Point mutations in a minibinder against the pyrimidine 5'-nucleotidase YjjG from Lachnospiraceae

Target sequence: MGEIMKKVLFWDFDGTIIYPNESFLDALDRTVREFGDEIEREKIRQFLHTACTWYIPEVSYPNEIGERWWESLFGKFMSFFRECGIPESNWTQMNGYFKGRILDFGGYHLYEDAEEVLGKCREMGYENFMISNNFPELADIVKALGLGNYFKDYIVSSKIGYEKPRSEIFQQALKKAGFPEVSYMIGDNPIADIQGGRDAGMGTILVHAAVDSEADWICEKLIDIPALLQ

Starting binder sequence: SERRKLKQEILKRIVEIAPYFTSPAHKRIRRELKALYDRDSDDNEKIVRLARALKEELKKVRDPKLKQKRQELIGLAYRLLDMAEEDIAQ

Structure prediction before any mutation:
């Protein structure tokens, strides 16, 4: 083993680095209305819970990653549009409009202490990585938000075919980080982040959540994290 | 090779730490991993099976006295698994 000790932080994105949002729900609702139809918001929500891979983490999809992740999602969208009576002539343009809204970085809002904490942790010798159940272009959004210089690399579910808390995404994260001897998983989800991180042998920090957890630490604000680190 | 030597060093370390975990399943897994180490075996399919089994048994451990050893051993199991799976793929 005799290697220099590597210290790594794995950061969740949604609800951790950015405020919670309903970006997919809002984008699909807006897409339907933009093309002249209206679907009850709760019906859209129910559909998305069956369609988006992060709501069904028990299902792996290693053959439907990257561009195929979008293609698979849009196949489900087109079935939904058919059920709702939306004209087939609109479906391709609606899919493109939806994707354009998702990839607009202006819809994502950083916690005010996000940049500061990433910088402080790096000054303490930690390398920052992101691990997220998200669409393939997530790294582009993070860079557009001004955080690109803080992250060494990104592990995104839709680029590998496995959602948190599955062992496979954490194995990929550990591999990309060089199998660090010291690592923490930082996130707002007690299952995907905390249980997943614990099961991968990481330290665990729960943030922005008012729930009981088996996390090693619970912090109200990101900026409270550096004081916990060695 | 350097890669095979590294796998043997990881196996050695796992076998050294494993006795801290005393359940029948841990003892059985350790015995099989020790046999692989002692024979200088490169049976990657067996290594994958045992590393996965080890990870699953370690998930069940709740004893706070073993927290650091558990974290270390899980990490070694992930590293061993990655190397063995990569070798199978070749």
């Amino acid at each position: 083993m005799g290697e220099i000790m590597k210290k790594v932080l794995f950061w969740d994105f949604d609800g951790t680095i950015i405020y919670p949002n309903e970006s997919f729900l809002d984008a699909l609702d807006r897409t339907v209305r933009e093309f002249g139809d209206e679907i009850e918001r709760e019906k859209i929500r129910q559909f998305l819970h069956t369609a988006c891979t992060w709501y069904i983490p028990e299902v792996s999809y290693p053959n439907e990653i990257g561009e195929r992740w979008w293609e698979s999602l849009f196949g489900k969208f087109m079935s939904f549009f058919r059920e709702c009576g939306i004209p087939e002539s609109n479906w391709t343009q609606m899919n493109g409009y939806f994707k354009g809204r998702i990839l607009d970085f202006g819809g994502y809002h950083l916690y005010e202490d996000a940049e500061e904490v990433l910088g402080k942790c790096r000054e303490m010798g930690y390398e920052n990585f992101m691990i997220s159940n998200n669409f393939p272009e997530l790294a582009d959004i993070v860079k557009a938000l001004g955080l690109g210089n803080y992250f060494k690399d990104y592990i995104v579910s839709s680029k590998i075919g496995y959602e948190k808390p599955r062992s496979e995404i954490f194995q990929q994260a550990l591999k990309k980080a060089g199998f660090p001897e010291v690592s923490y998983m930082i996130g707002d989800n007690p299952i995907a982040d905390i249980q997943g991180g614990r099961d991968a042998g990481m330290g665990t920090i729960l943030v922005h959540a008012a729930v009981d957890s088996e996390a090693d630490w619970i912090c109200e604000k990101l900026i409270d994290i550096p004081a916990l680190l060695q | 090779s350097e890669r095979r030597k590294l796998k043997q060093e990881i196996l050695k370390r796992i076998v050294e730490i494993a006795p801290y975990f005393t359940s029948p399943a841990h003892k059985r897994i350790r015995r099989e991993l020790k046999a692989l180490y002692d024979r200088d075996s490169d049976d990657n399919e067996k290594i994958v099976r045992l590393a996965r089994a080890l990870k699953e048994e370690l998930k069940k451990v709740r004893d706070p006295k073993l927290k650091q050893k558990r974290q270390e051993l899980i990490g070694l199991a992930y590293r061993l698994l990655d190397m063995a799976e990569e070798d199978i793929a070749q």

The site on YjjG comprised helical residues (S167, Q171, L174, K175, R198, D199, A200), loop residues (F179, P180, E181, G201, M202, E214, D216) and strand residues (G203, T204). The 90-residue binder met it mainly through helix 4, with further contacts from helix 3 and the intervening loop. Below, residues numbered up to 90 are the binder's and all higher numbers are the target's. Nothing was measured in the laboratory: all structures and effects were computed. Each trial mutated the best design so far, called the template, and was compared with it.

Trial 1 made I74H in helix 4, where the isoleucine had packed against target A200 and G201. The mutation was predicted to be strongly detrimental to binding, and the variant could not be placed reliably on the target. Alanine and glycine offer a surface with much exposed backbone, which a branched hydrocarbon probably covered better than a polar ring could.

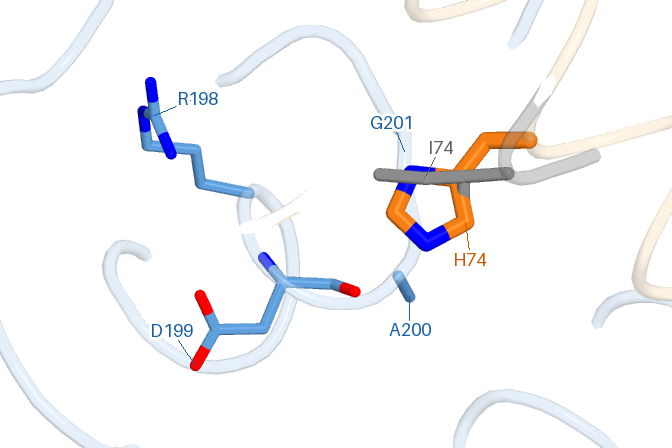
I74H near target R198, D199, A200 and G201, with the old side chain in gray, the new one in orange and target residues in blue. Throughout, dashed lines are the polar contacts of just the one model drawn; the text goes by what most predictions agree on, which may be fewer bonds.

Trial 2 made Y78I, one turn further along. The tyrosine had hydrogen-bonded to target S167 and packed against Q171, L174 and A200. Y78I probably impaired binding severely, according to the prediction, and no dependable complex emerged. Isoleucine is hydrophobic but shorter and has no hydroxyl, so it presumably could not span the same residues.

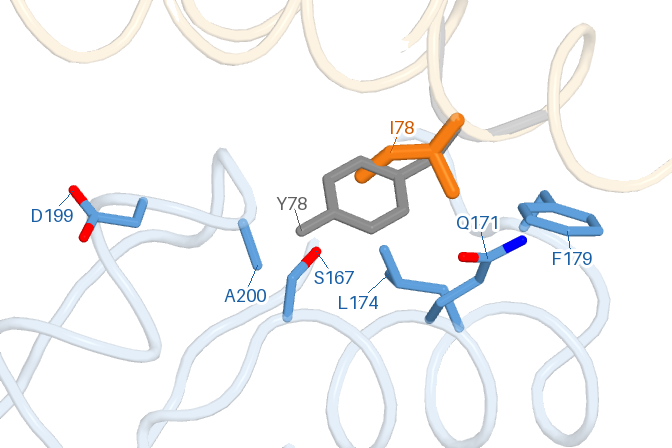
Y78I, superimposed on the template's pose, with target S167, Q171, L174, F179, D199 and A200.

Trial 3 combined L76H and E86I, both in helix 4. L76 had no persistent contact with the target, whereas E86 formed a salt bridge with K175. Under the pair, predicted binding was worse, and the binder's position became uncertain. Loss of the salt bridge may have been responsible, or histidine may have disturbed the binder's own packing; the two were not tested separately.

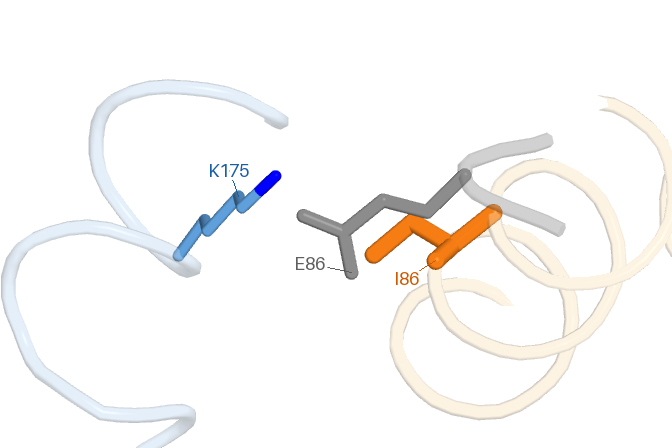
E86I beside target K175.

Trial 4 made D82E in helix 4. The aspartate had packed against target K175 and F179 and formed a salt bridge with the lysine. The variant showed much poorer predicted binding, with no well-defined arrangement on the target. Since the charge was unchanged, the additional methylene was the likely difficulty, suggesting little room for a longer side chain.

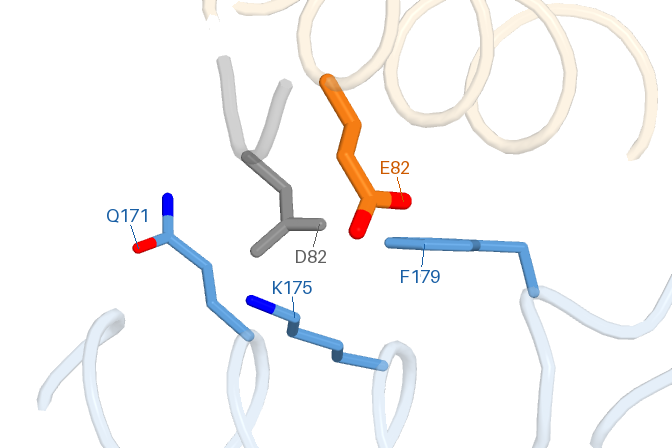
D82E with target Q171, K175 and F179.

Trial 5 made R70K in helix 4. The arginine had packed against target R198 and hydrogen-bonded to its backbone, despite their like charges. The prediction flagged a large possible loss of affinity and left the binding mode unresolved. Positive charge alone was apparently insufficient, as lysine lacks the reach and the flat, multiple-donor guanidinium group of arginine.

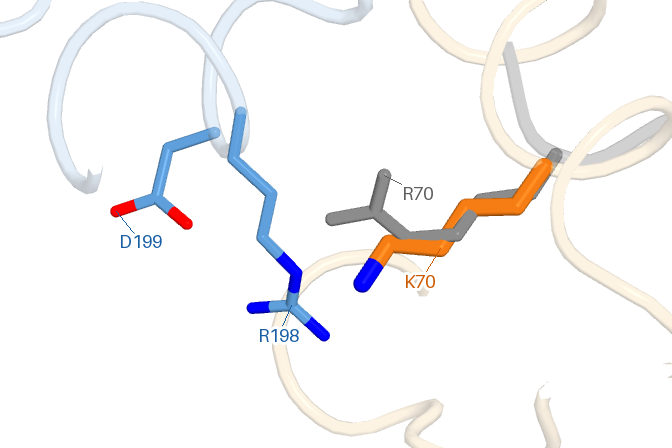
R70K near target R198 and D199.

Trial 6 made R70W, replacing the same packing and backbone hydrogen bond at target R198. For predicted binding, the mutation was highly detrimental, again without a credible complex. Tryptophan offers a flat surface and removes the like charge, but its single, rigidly held donor may have been unable to meet the backbone.

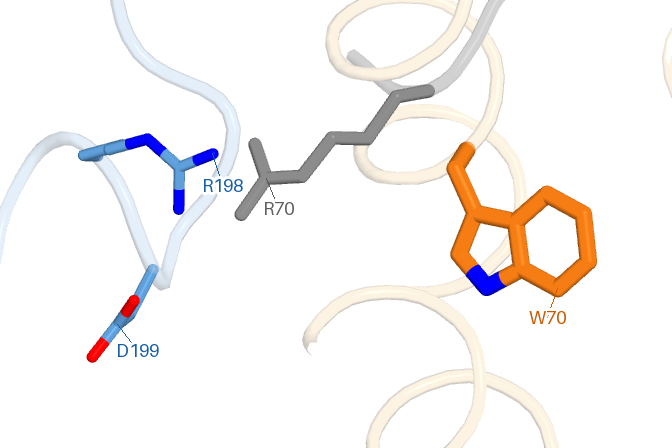
R70W, overlaid on the template's pose, near target R198 and D199.

Trial 7 put tyrosine in place of that R198-contacting arginine, as R70Y. This was expected to impair binding greatly, and the variant had no settled position. Together, the three substitutions suggested that neither charge nor an aromatic face could replace arginine's combination of length and hydrogen-bonding geometry. None of the mutations up to this point was retained.

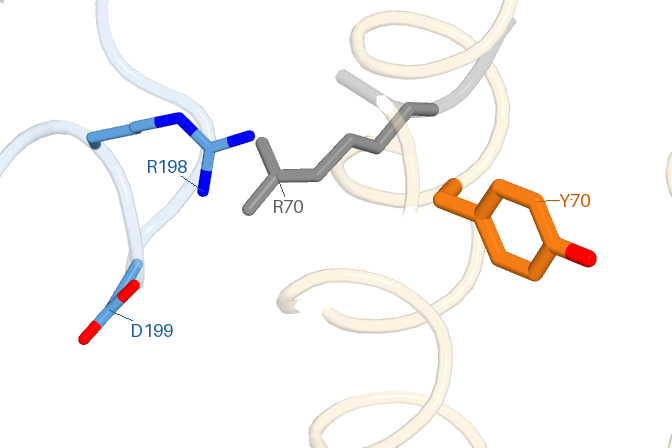
R70Y, shown in the template's pose, with target R198 and D199.

Trial 8 made Q71R in helix 4, where the glutamine had packed only against target G201. Under Q71R, modelled binding was far better. The arginine kept the G201 contact, extended it to M202 and formed a salt bridge with D216, which binder K67 had also engaged in the starting design. The longer, cationic side chain probably helped by covering more of the loop and reaching an acid. This variant became the template.

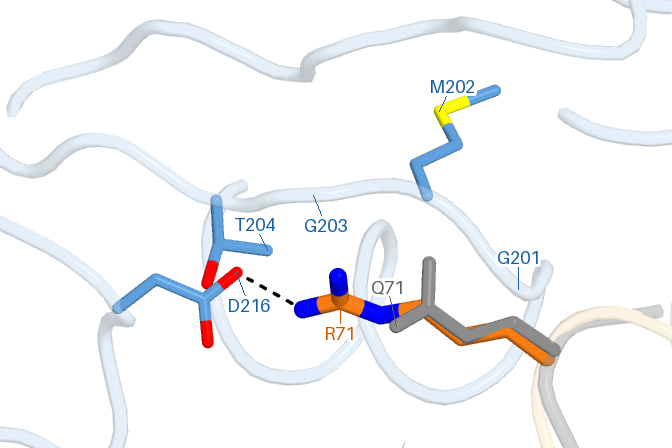
Q71R with target G201, M202, G203, T204 and D216.

Trial 9 made D82T, replacing the aspartate that lay against target K175 and F179 and paired with the lysine's charge. The variant showed better predicted binding. Threonine gave up the salt bridge but still packed against both residues, and it added a hydrogen bond to Q171. Taken with D82E, this suggested that compact size and a well-placed polar group mattered more here than negative charge. D82T joined Q71R in the template.

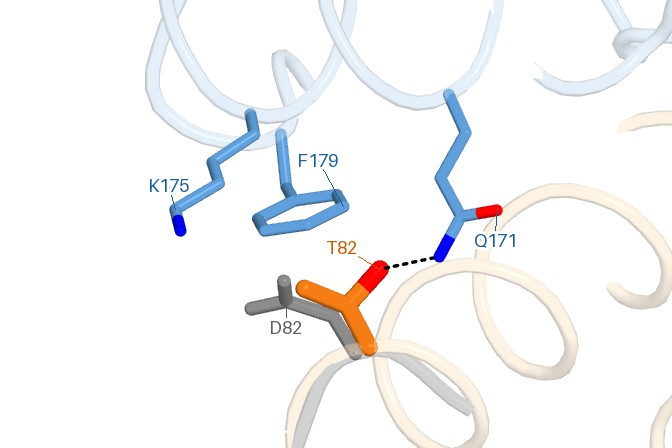
D82T among target Q171, K175 and F179.

Trial 10 made R62H in the loop before helix 4. In the template, R62 packed against the like-charged target R198 and formed a salt bridge with E214. The computed affinity was flagged as essentially unchanged. Histidine made only glancing contact with either residue, while binder R70 gained a salt bridge to D199. Losing an attraction and a repulsion together may have had little net effect. The template was kept.

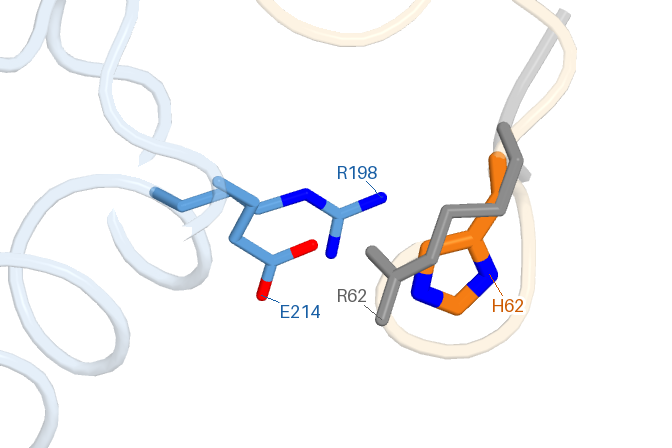
R62H near target R198 and E214.

Trial 11 made K27R in helix 2, at a position with no lasting target contact. The mutation was predicted to be neutral for binding. The arginine likewise stayed clear of the target, as might be expected of a conservative exchange outside the interface. The salt bridge between R70 and target D199 appeared here too, so it was probably not specific to either mutation. K27R was not adopted.

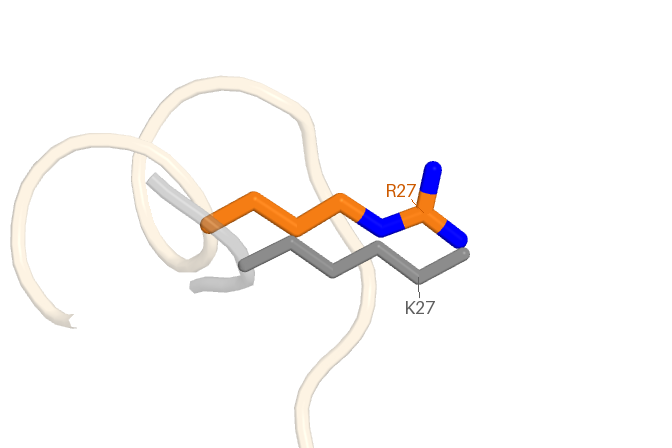
K27R, with no target residue close enough to be drawn.

Trial 12 combined I74S and R79Y in helix 4. I74 had covered target A200 and G201, and R79 had packed against F179. The pair probably impaired binding severely, and the prediction yielded no trustworthy complex. A small, polar serine would leave the A200 and G201 surface poorly covered, in keeping with the I74H result, although the tyrosine could also have contributed. Both were discarded.

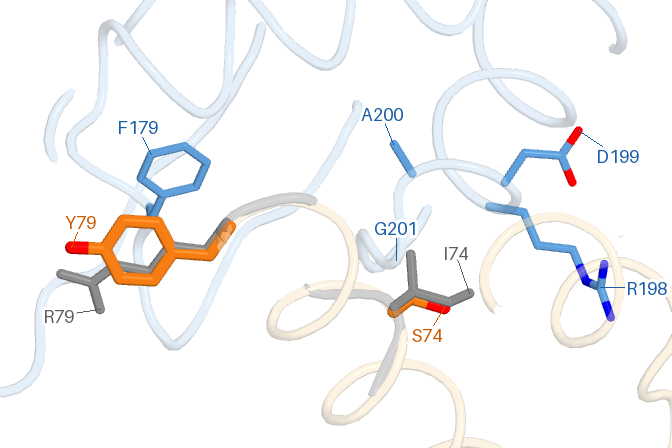
I74S and R79Y, superimposed on the template's pose, with target F179, R198, D199, A200 and G201.

Trial 13 made E85D late in helix 4, where the template's glutamate hydrogen-bonded to target Q171. Under E85D, predicted binding was far worse. The aspartate only grazed Q171, presumably because it was one methylene too short. Its lower helix propensity may have added to the cost, since one lost hydrogen bond did not obviously explain so large an effect. E85 was retained.

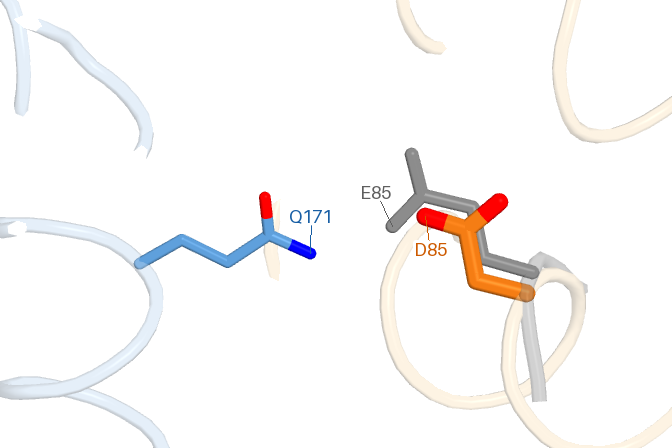
E85D beside target Q171.

Trial 14 combined G75R and K in place of R79 (R79K), both in helix 4. G75 had made no consistent target contact, and R79 had packed against F179. The double variant showed better predicted binding. R75 hydrogen-bonded to the backbone of target E181 and G201, while K79 preserved the packing against F179. The new hydrogen bonds, and perhaps a steadier helix without glycine, were plausible causes, but neither mutation was tested alone. Both entered the template.

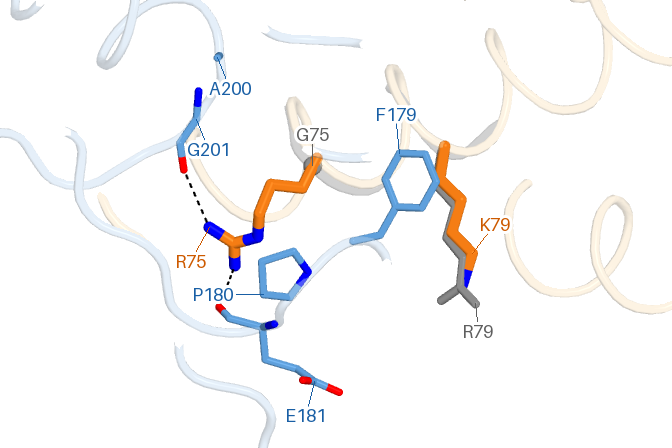
G75R and R79K with target F179, P180, E181, A200 and G201.

Trial 15 made R62N, replacing the loop arginine that packed against target R198 and paired with E214. The prediction indicated little or no change in affinity. Asparagine lost the salt bridge but hydrogen-bonded to R198, so a neutral polar contact apparently served about as well as the mixed charge interactions. The template was unchanged.

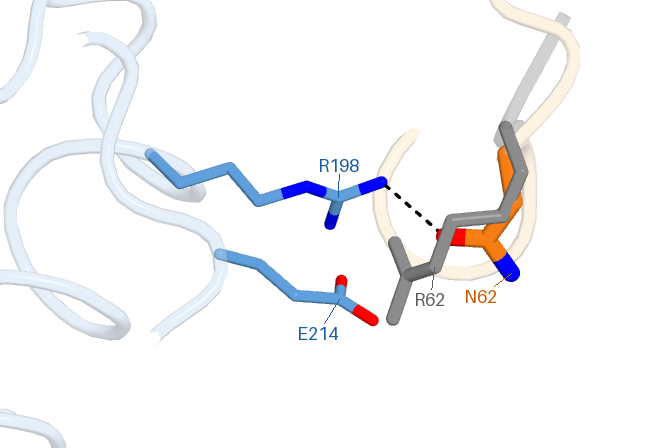
R62N near target R198 and E214.

Trial 16 made R62H on the template now carrying R75 and K79, in which R62 still contacted target R198 and E214. The mutation was again neutral for predicted binding. This time histidine hydrogen-bonded to R198. The similar outcomes with differing contacts suggested that the interface depended little on this side chain, and R62 was kept.

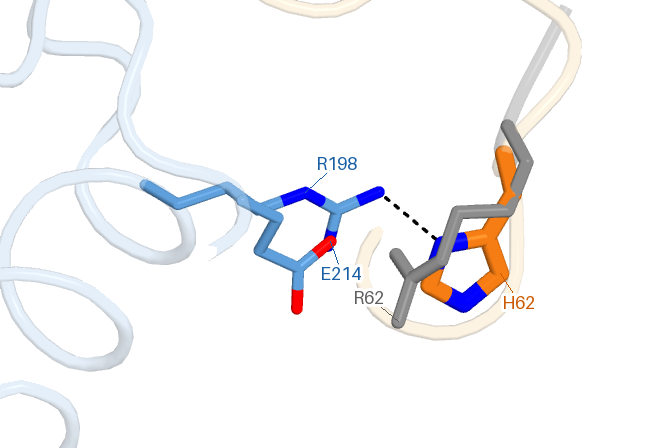
R62H with target R198 and E214.

The best design carried Q71R, G75R, R79K and D82T. Its interface was modelled with confidence, and its predicted binding was far better than that of the starting design.

Final binder sequence: SERRKLKQEILKRIVEIAPYFTSPAHKRIRRELKALYDRDSDDNEKIVRLARALKEELKKVRDPKLKQKRRELIRLAYKLLTMAEEDIAQ

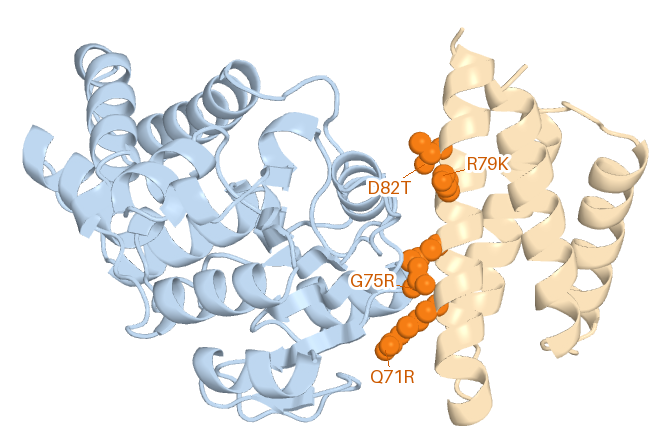
The final complex, with the target in pale blue, the binder in pale orange and side chains differing from the start as orange spheres.

Overall, the predictions favored a helix that combined close nonpolar packing with long side chains reaching the target's backbone and charged groups. Isoleucine was preferred at binder position 74, over target A200 and G201, and tyrosine at 78, across S167, Q171, L174 and A200. The final Y78 packed without its initial hydrogen bond, pointing to the value of the ring itself. Arginine was favored at 70 for the R198 backbone and at 71 for G201, M202 and D216. Arginine at 75, reaching the E181 and G201 backbone, was favored together with lysine at 79 against F179. Further along, a compact threonine suited position 82, and a full-length glutamate at 85 reached Q171.

The final interface also retained the salt bridges from binder K67 to target D216 and from E86 to K175, and backbone hydrogen bonds from K59 and V61 to R198, although none was tested in isolation. Positions 27 and 62 tolerated the substitutions tried. The predictions argued against polar residues at 74, a smaller aliphatic residue at 78, and lysine or aromatics at 70. They also disfavored lengthening the acid at 82 or shortening it at 85, so preserving charge was no guarantee of preserving the modelled interface.